# Mutating an antibody Fv against a bacterial acyl-CoA thioester hydrolase

Target, acyl-CoA thioester hydrolase: MSVHRVRGVVAFHETDASGLYHYTNALKWAENAEHVLYRSVGLPVAGFPRRTVRASFERPLADGAEYVVELRVEALGNTSITYGWRILEAEHVAVSGAHTVVHLDDSGKPCRVPDVLRAVLRDLMDDPA

Starting Fv, numbered sequentially along each chain: VH: QVQLQESGPGLVAPSQSLSITCTVSGFSLTRYDVNWVRQPPGKGLEWLGMIYSYGSTAYNSALKSRLSISKDNSKSQVFLKMNSLHTDDTARYYCARGSFASLNYWGQGTTLTVSS VL: DIVLTQSPASLSASVGETVTITCRASGNIGFNLAWYQQKQGKSPQLLVYSADRLADGVPSRFSGSGSGTQYSLKINSLQPEDFGSYYCQHLSSRPYTFGGGTKLEIK

Predicted complex (target, then binder):
Amino acid sequence: MSVHRVRGVVAFHETDASGLYHYTNALKWAENAEHVLYRSVGLPVAGFPRRTVRASFERPLADGAEYVVELRVEALGNTSITYGWRILEAEHVAVSGAHTVVHLDDSGKPCRVPDVLRAVLRDLMDDPA
Amino acid sequence: QVQLQESGPGLVAPSQSLSITCTVSGFSLTRYDVNWVRQPPGKGLEWLGMIYSYGSTAYNSALKSRLSISKDNSKSQVFLKMNSLHTDDTARYYCARGSFASLNYWGQGTTLTVSS
Amino acid sequence: DIVLTQSPASLSASVGETVTITCRASGNIGFNLAWYQQKQGKSPQLLVYSADRLADGVPSRFSGSGSGTQYSLKINSLQPEDFGSYYCQHLSSRPYTFGGGTKLEIK
């Protein structure tokens, strides 16, 4: 299974008064990694709302910390995608989690995940169909 | 289909060096990480190290000074080298494909005996 | 390094029984835990990944649970093919260490 990797640096505005990242930014970083996939196939990032999220916050990250988001596809349904992810600083996992999104059409109804995206997602699965 | 196969010398004298080759098929080494694990006779599993799809390596800290992992993506081969062998290094050596979530495909393993 | 402590080290049970094997981590590993089955003379095989995700082709009588530092593998209604050794492994930080194993034997 391939792992999609996106590098980043904790921005000052992503920290609180303690100098450490506010935990909600981890969810944004995982979402941003997902959006890279959508942009890579010319899809808008809109239309993929979150249905479930789980996360474990295991280590803090300070202003200026360099991190890597590792993203994989745990499940690919007709209208839904479950991503598994983790965020590392150097050798250590700082945050791990997963989230499920549903693809919606313009009227807000669940619809098939586009085939162009499915090709990219299959490369990120352990056992692609 | 995904396959991994280890090949090694079988028998090596103490203080010498080991080289084991993991030959993979059904997947690309540019897309998947490969791990090395050993199992002494009658004992449990010990993680030795890994090579990431992008080429970086990581090692078990207790063995780091003696281990080297490398690969040749074009030949679909991963190499484990271990120096300064002891009789305690006698084990079955596995390569395994994995991600950050698990080791989901394993080779059959190759037995190394370290003996005079 | 994170140490995984499996309990029990060995277990005897009859076909049809339900058993639970535990794995305790010396530090927070989140969901980053896998379970493997190893039958005698064979390579390990993945059962569970990400603490509670069942690998493809694994019977539903197997289940994993836990997060943080405490994890369990449960096997409902043991079958003859379930006897062998079981290992947990964390993939939180390197080294990706294994638990000491649990040998499951027929009573």

All structures and binding effects were predicted by computation rather than measured.

## 1. Heavy-chain Y52R

Y52R in heavy-chain CDR-H2 strengthened predicted binding to the target. Tyr52 had only grazed target Arg5, whereas Arg52 formed salt bridges with target Glu70 and Glu91. These pairings presumably outweighed the nearby like charges of target Arg5 and Arg86 and the loss of a bridge from heavy-chain Asp33 to Arg5. This candidate became the template for further mutations.

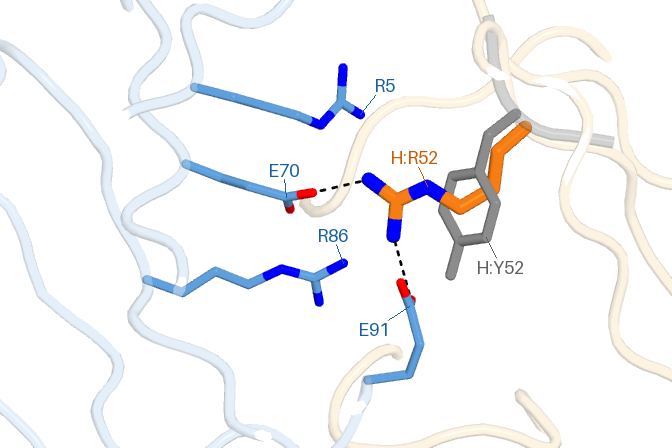
Heavy-chain Y52R, with the old side chain in gray, the new one in orange and target Arg5, Glu70, Arg86 and Glu91 in blue. These views use one predicted model apiece and draw its polar contacts as dashes; only those that persist from model to model count as bonds in the text.

## 2. Heavy-chain Y32F and Y105H, light-chain R94Y

Introducing heavy-chain Y32F and Y105H together with light-chain R94Y improved computed binding. In CDR-H1, Tyr32 had rested against target Met1 and Ser2, while Phe32 lay against Ser2 and Asp126. In CDR-H3, His105 preserved the tyrosine's hydrogen bond to target Asp127. In CDR-L3, Tyr94 replaced the arginine's salt bridge to target Glu91 with a hydrogen bond. Heavy-chain Arg97 also gained a bridge to target Asp127. This comparison could not apportion the credit, and all three mutations entered the template.

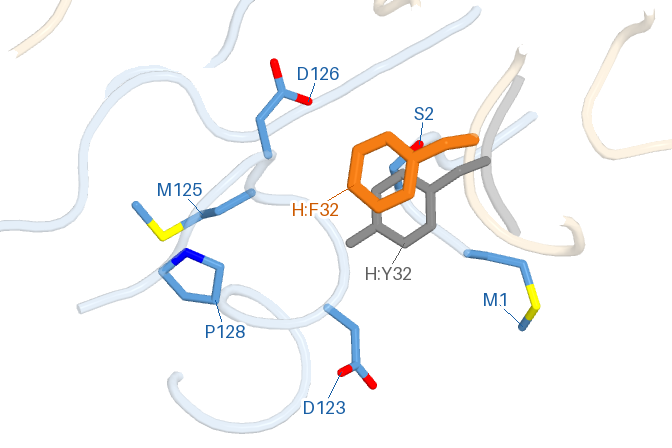
Heavy-chain Y32F with target Met1, Ser2, Asp123 and Asp126.

## 3. Heavy-chain F100D

With heavy-chain F100D, the modelled Fv appeared to bind far less tightly. Phe100 in CDR-H3 had nestled against target Val3, Arg72, Gly84 and Arg86, with its backbone hydrogen-bonded to Arg86. The candidate could not be placed reliably on the target. A short carboxylate probably could not replace the ring's broad packing surface, even with arginines nearby. The template kept Phe100.

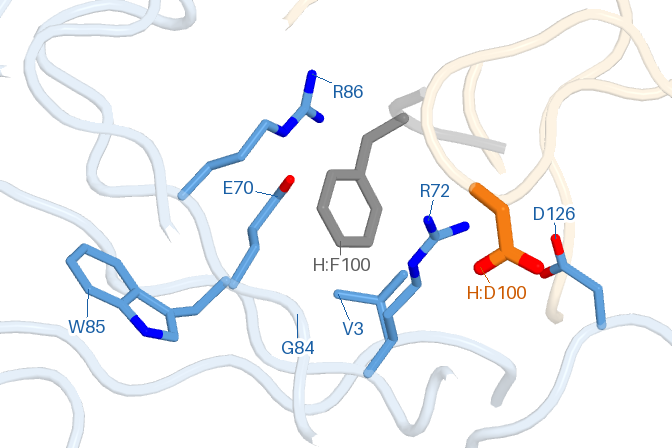
Heavy-chain F100D laid onto the template's pose, with target Val3, Arg72, Gly84 and Arg86.

## 4. Light-chain S92W

S92W in light-chain CDR-L3 greatly weakened predicted binding and was discarded. Ser92 had hydrogen-bonded to target Arg59 and paired backbone to backbone with target Val93. No dependable arrangement emerged for the mutant complex, so its contacts were unknown. The bulky indole may have prevented the close approach that backbone pairing requires.

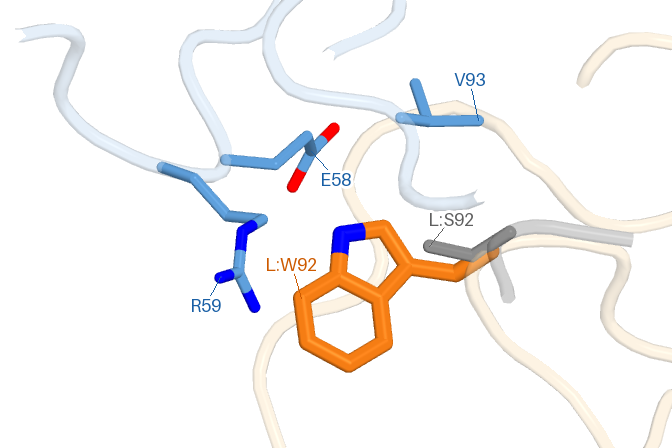
Light-chain S92W with target Glu58, Arg59 and Val93.

## 5. Light-chain Y49D

Introducing Y49D in the light-chain framework gave a large improvement in predicted binding. Tyr49 had made only slight contact with target Arg72, but Asp49 formed a salt bridge with it. Heavy-chain Phe100 also gained packing against target Glu70, and light-chain Arg53 gained a hydrogen bond to the backbone of target Glu74. Giving Arg72 a charged partner likely more than repaid the cost of placing an acid near target Asp126. The mutation joined the template.

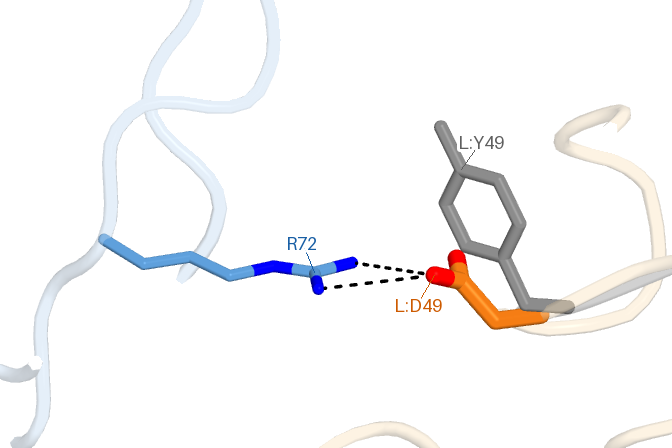
Light-chain Y49D with target Arg72.

## 6. Heavy-chain F100K

With heavy-chain F100K, the Fv was predicted to bind far less tightly. In the updated template, Phe100 contacted target Val3, Glu70, Leu71, Arg72, Trp85 and Arg86, while the lysine candidate had no trustworthy binding geometry. Since both charges had now fared badly here, the site seemed to favor an uncharged, aromatic side chain. The template was unchanged.

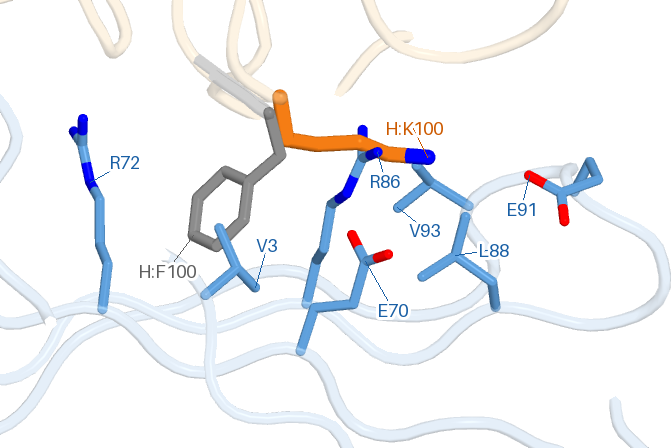
Heavy-chain F100K laid onto the template's pose, with target Val3, Glu70, Arg72 and Arg86.

## 7. Heavy-chain S99Y

S99Y in heavy-chain CDR-H3 weakened computed binding and was not retained. Ser99 had hydrogen-bonded to target Asp126. Tyr99 instead spread across target Ser2, Val3, Arg72, Met125 and Asp126 and bonded to the Leu124 backbone. Heavy-chain Phe32 lost its packing against Asp126, and heavy-chain Arg97 exchanged a bond to that residue's backbone for a salt bridge. The added surface apparently did not compensate for disturbing the fit around Asp126.

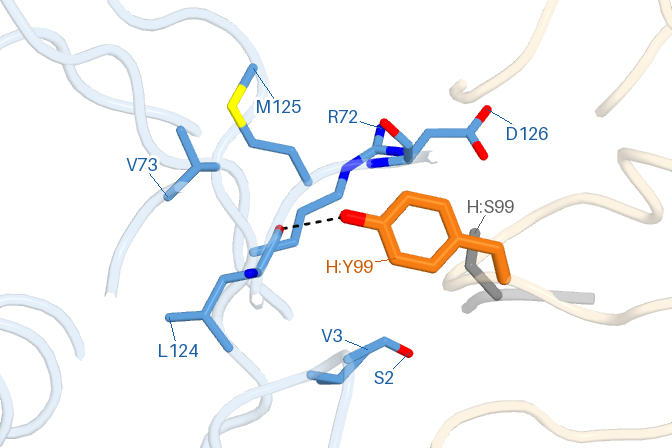
Heavy-chain S99Y with target Ser2, Val3, Arg72, Leu124, Met125 and Asp126.

## 8. Light-chain G30K

Introducing light-chain G30K produced a steep decline in predicted binding. Gly30 in CDR-L1 had just brushed target Ser56, Glu58 and Ser96. Although lysine could in principle pair with Glu58, the complex was too uncertain to assign contacts. The loop may have lacked room for a side chain or needed glycine's backbone freedom. Gly30 stayed in the template.

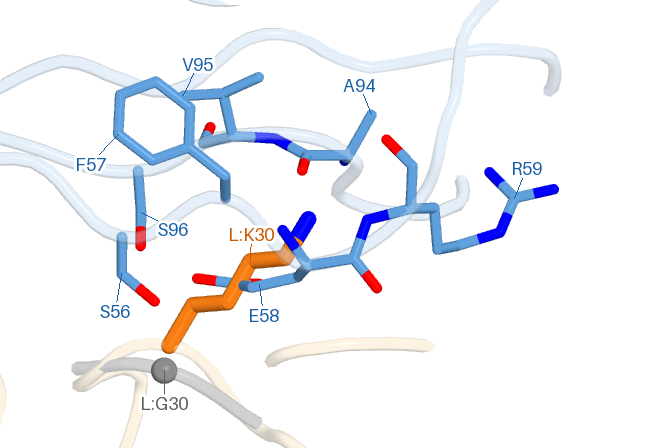
Light-chain G30K laid onto the template's pose, with target Ser56, Glu58 and Ser96.

## 9. Light-chain L91D

With light-chain L91D, binding appeared less tight in the model. Leu91 in CDR-L3 had hydrogen-bonded through its backbone to target Arg86, and Asp91 made a salt bridge there instead. However, heavy-chain Phe100 lost its backbone bond to the same arginine, and heavy-chain Arg31 lost its backbone pairing with target Ser2. The acid may have drawn Arg86 out of a better arrangement. The template kept Leu91.

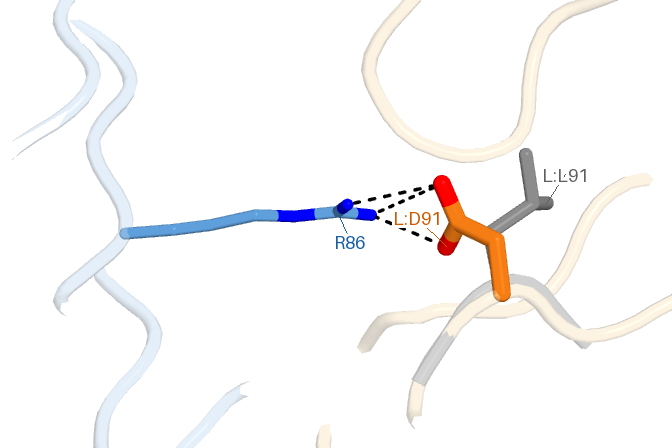
Light-chain L91D with target Arg86.

## 10. Light-chain R53Y

R53Y in light-chain CDR-L2 sharply weakened predicted binding and was dropped. Both arginine and tyrosine lay against target Glu74 and hydrogen-bonded to its backbone, and tyrosine removed a like charge from beside target Arg72. Elsewhere, heavy-chain Arg97 lost its bond to the backbone of target Asp126. These contacts did not explain so large a decline.

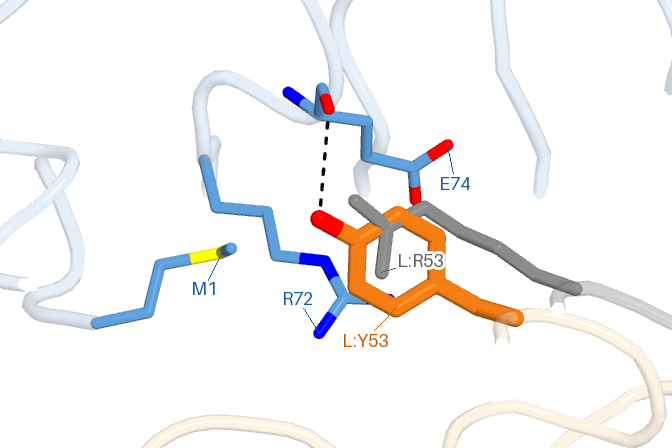
Light-chain R53Y with target Met1, Arg72 and Glu74.

## 11. Heavy-chain T30L and S53D, light-chain N28L

Introducing heavy-chain T30L and S53D with light-chain N28L brought essentially no shift in computed binding. Heavy-chain Thr30 in CDR-H1 and Ser53 in CDR-H2 had each skimmed target Met1. Leu30 found no lasting contact, while Asp53 formed a salt bridge with target Arg5. In CDR-L1, Leu28 kept little of the asparagine's packing against target Glu58. Gains and losses may have cancelled, or each may have been small. None of the mutations was carried forward.

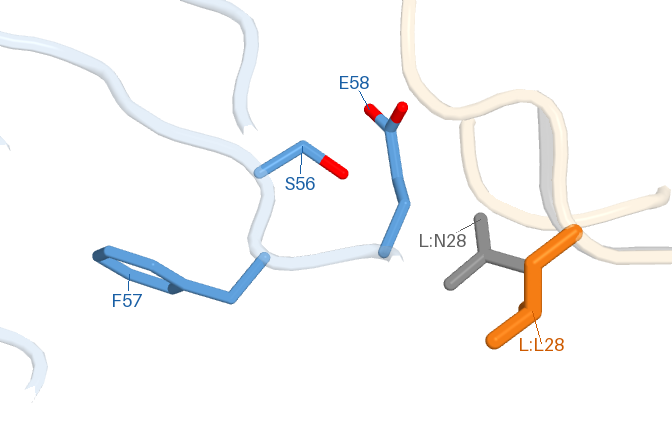
Light-chain N28L with target Ser56, Phe57 and Glu58.

## 12. Light-chain Y94R

With light-chain Y94R, which restored the starting residue, the Fv was expected to bind much less tightly. Tyr94 had both packed against and hydrogen-bonded to target Glu91, whereas Arg94 scarcely reached it. The Fv shifted on the target, and heavy-chain Arg31 and Phe32 lost contacts with target Met1, Ser2 and Asp126. This reversal isolated one mutation from candidate 2 and suggested that Tyr94 helped orient the Fv, at least in the current template, where it remained.

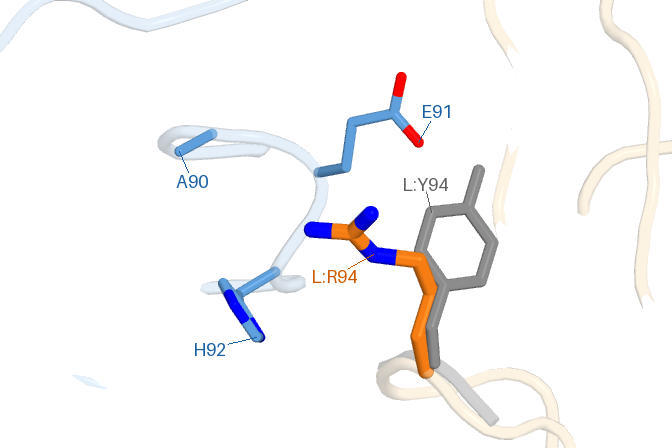
Light-chain Y94R with target Ala90, Glu91 and His92.

## 13. Light-chain G30L

G30L in light-chain CDR-L1 severely weakened modelled binding and was set aside. Glycine's glancing approach to target Ser56, Glu58 and Ser96 again gave way to a complex that could not be reliably positioned. Because neutral leucine behaved like lysine, bulk or backbone geometry was a likelier cause than charge.

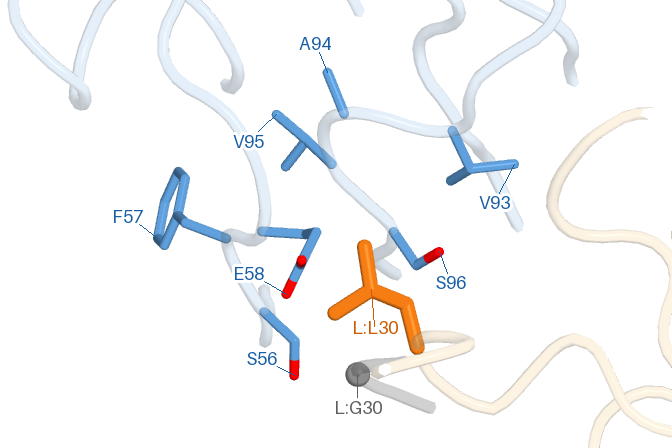
Light-chain G30L with target Ser56, Glu58, Val93 and Ser96.

## 14. Light-chain Y96M

Introducing light-chain Y96M led to a decline in predicted binding. Tyr96 in CDR-L3 had only marginal contact with target Arg86, and Met96 had no consistent target partner. Heavy-chain Phe100 lost its backbone bond to Arg86, as it had with L91D. The tyrosine ring may therefore have supported this region indirectly, and the template retained it.

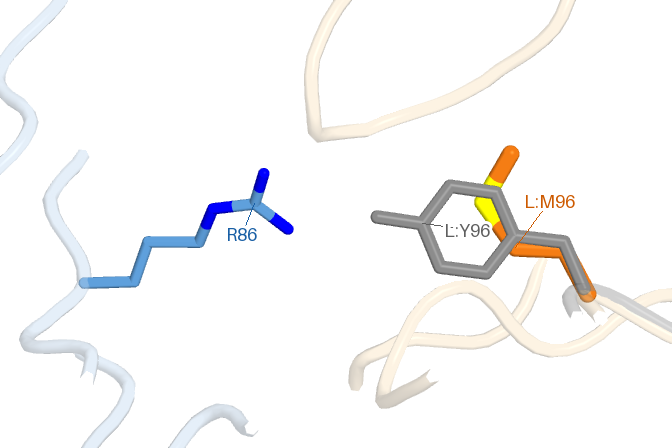
Light-chain Y96M with target Arg86.

## Final design and preferences of the target

Candidate 5 was the best overall, with far stronger predicted binding than the starting Fv and a confidently modelled interface. It carried heavy-chain Y32F, Y52R and Y105H and light-chain Y49D and R94Y.

Final sequence: VH: QVQLQESGPGLVAPSQSLSITCTVSGFSLTRFDVNWVRQPPGKGLEWLGMIRSYGSTAYNSALKSRLSISKDNSKSQVFLKMNSLHTDDTARYYCARGSFASLNHWGQGTTLTVSS VL: DIVLTQSPASLSASVGETVTITCRASGNIGFNLAWYQQKQGKSPQLLVDSADRLADGVPSRFSGSGSGTQYSLKINSLQPEDFGSYYCQHLSSYPYTFGGGTKLEIK

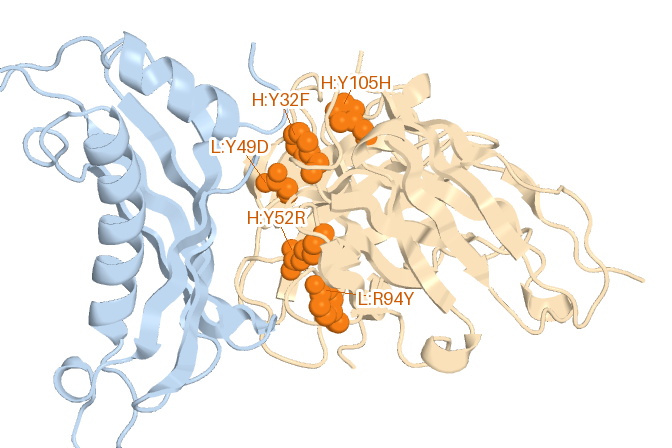
The final complex, with the target in pale blue, the Fv in pale orange and side chains that differ from the start as orange spheres.

The predictions favored an aromatic anchor, heavy-chain Phe100, on the target strands bearing Arg72 and Arg86. Around it they favored complementary charges, with light-chain Asp49 facing target Arg72 and heavy-chain Arg52 facing target Glu91. They also preferred tyrosine at light-chain position 94, able to pack against and hydrogen-bond to that same glutamate. Light-chain Arg53, Leu91 and Tyr96 each outperformed the one replacement tried.

The predictions disfavored either charge at the anchor, and bulky replacements for light-chain Gly30, light-chain Ser92 or heavy-chain Ser99. They also favored preserving the hydrogen bonds around target Arg86 and Asp126 over adding salt bridges or packing at their expense.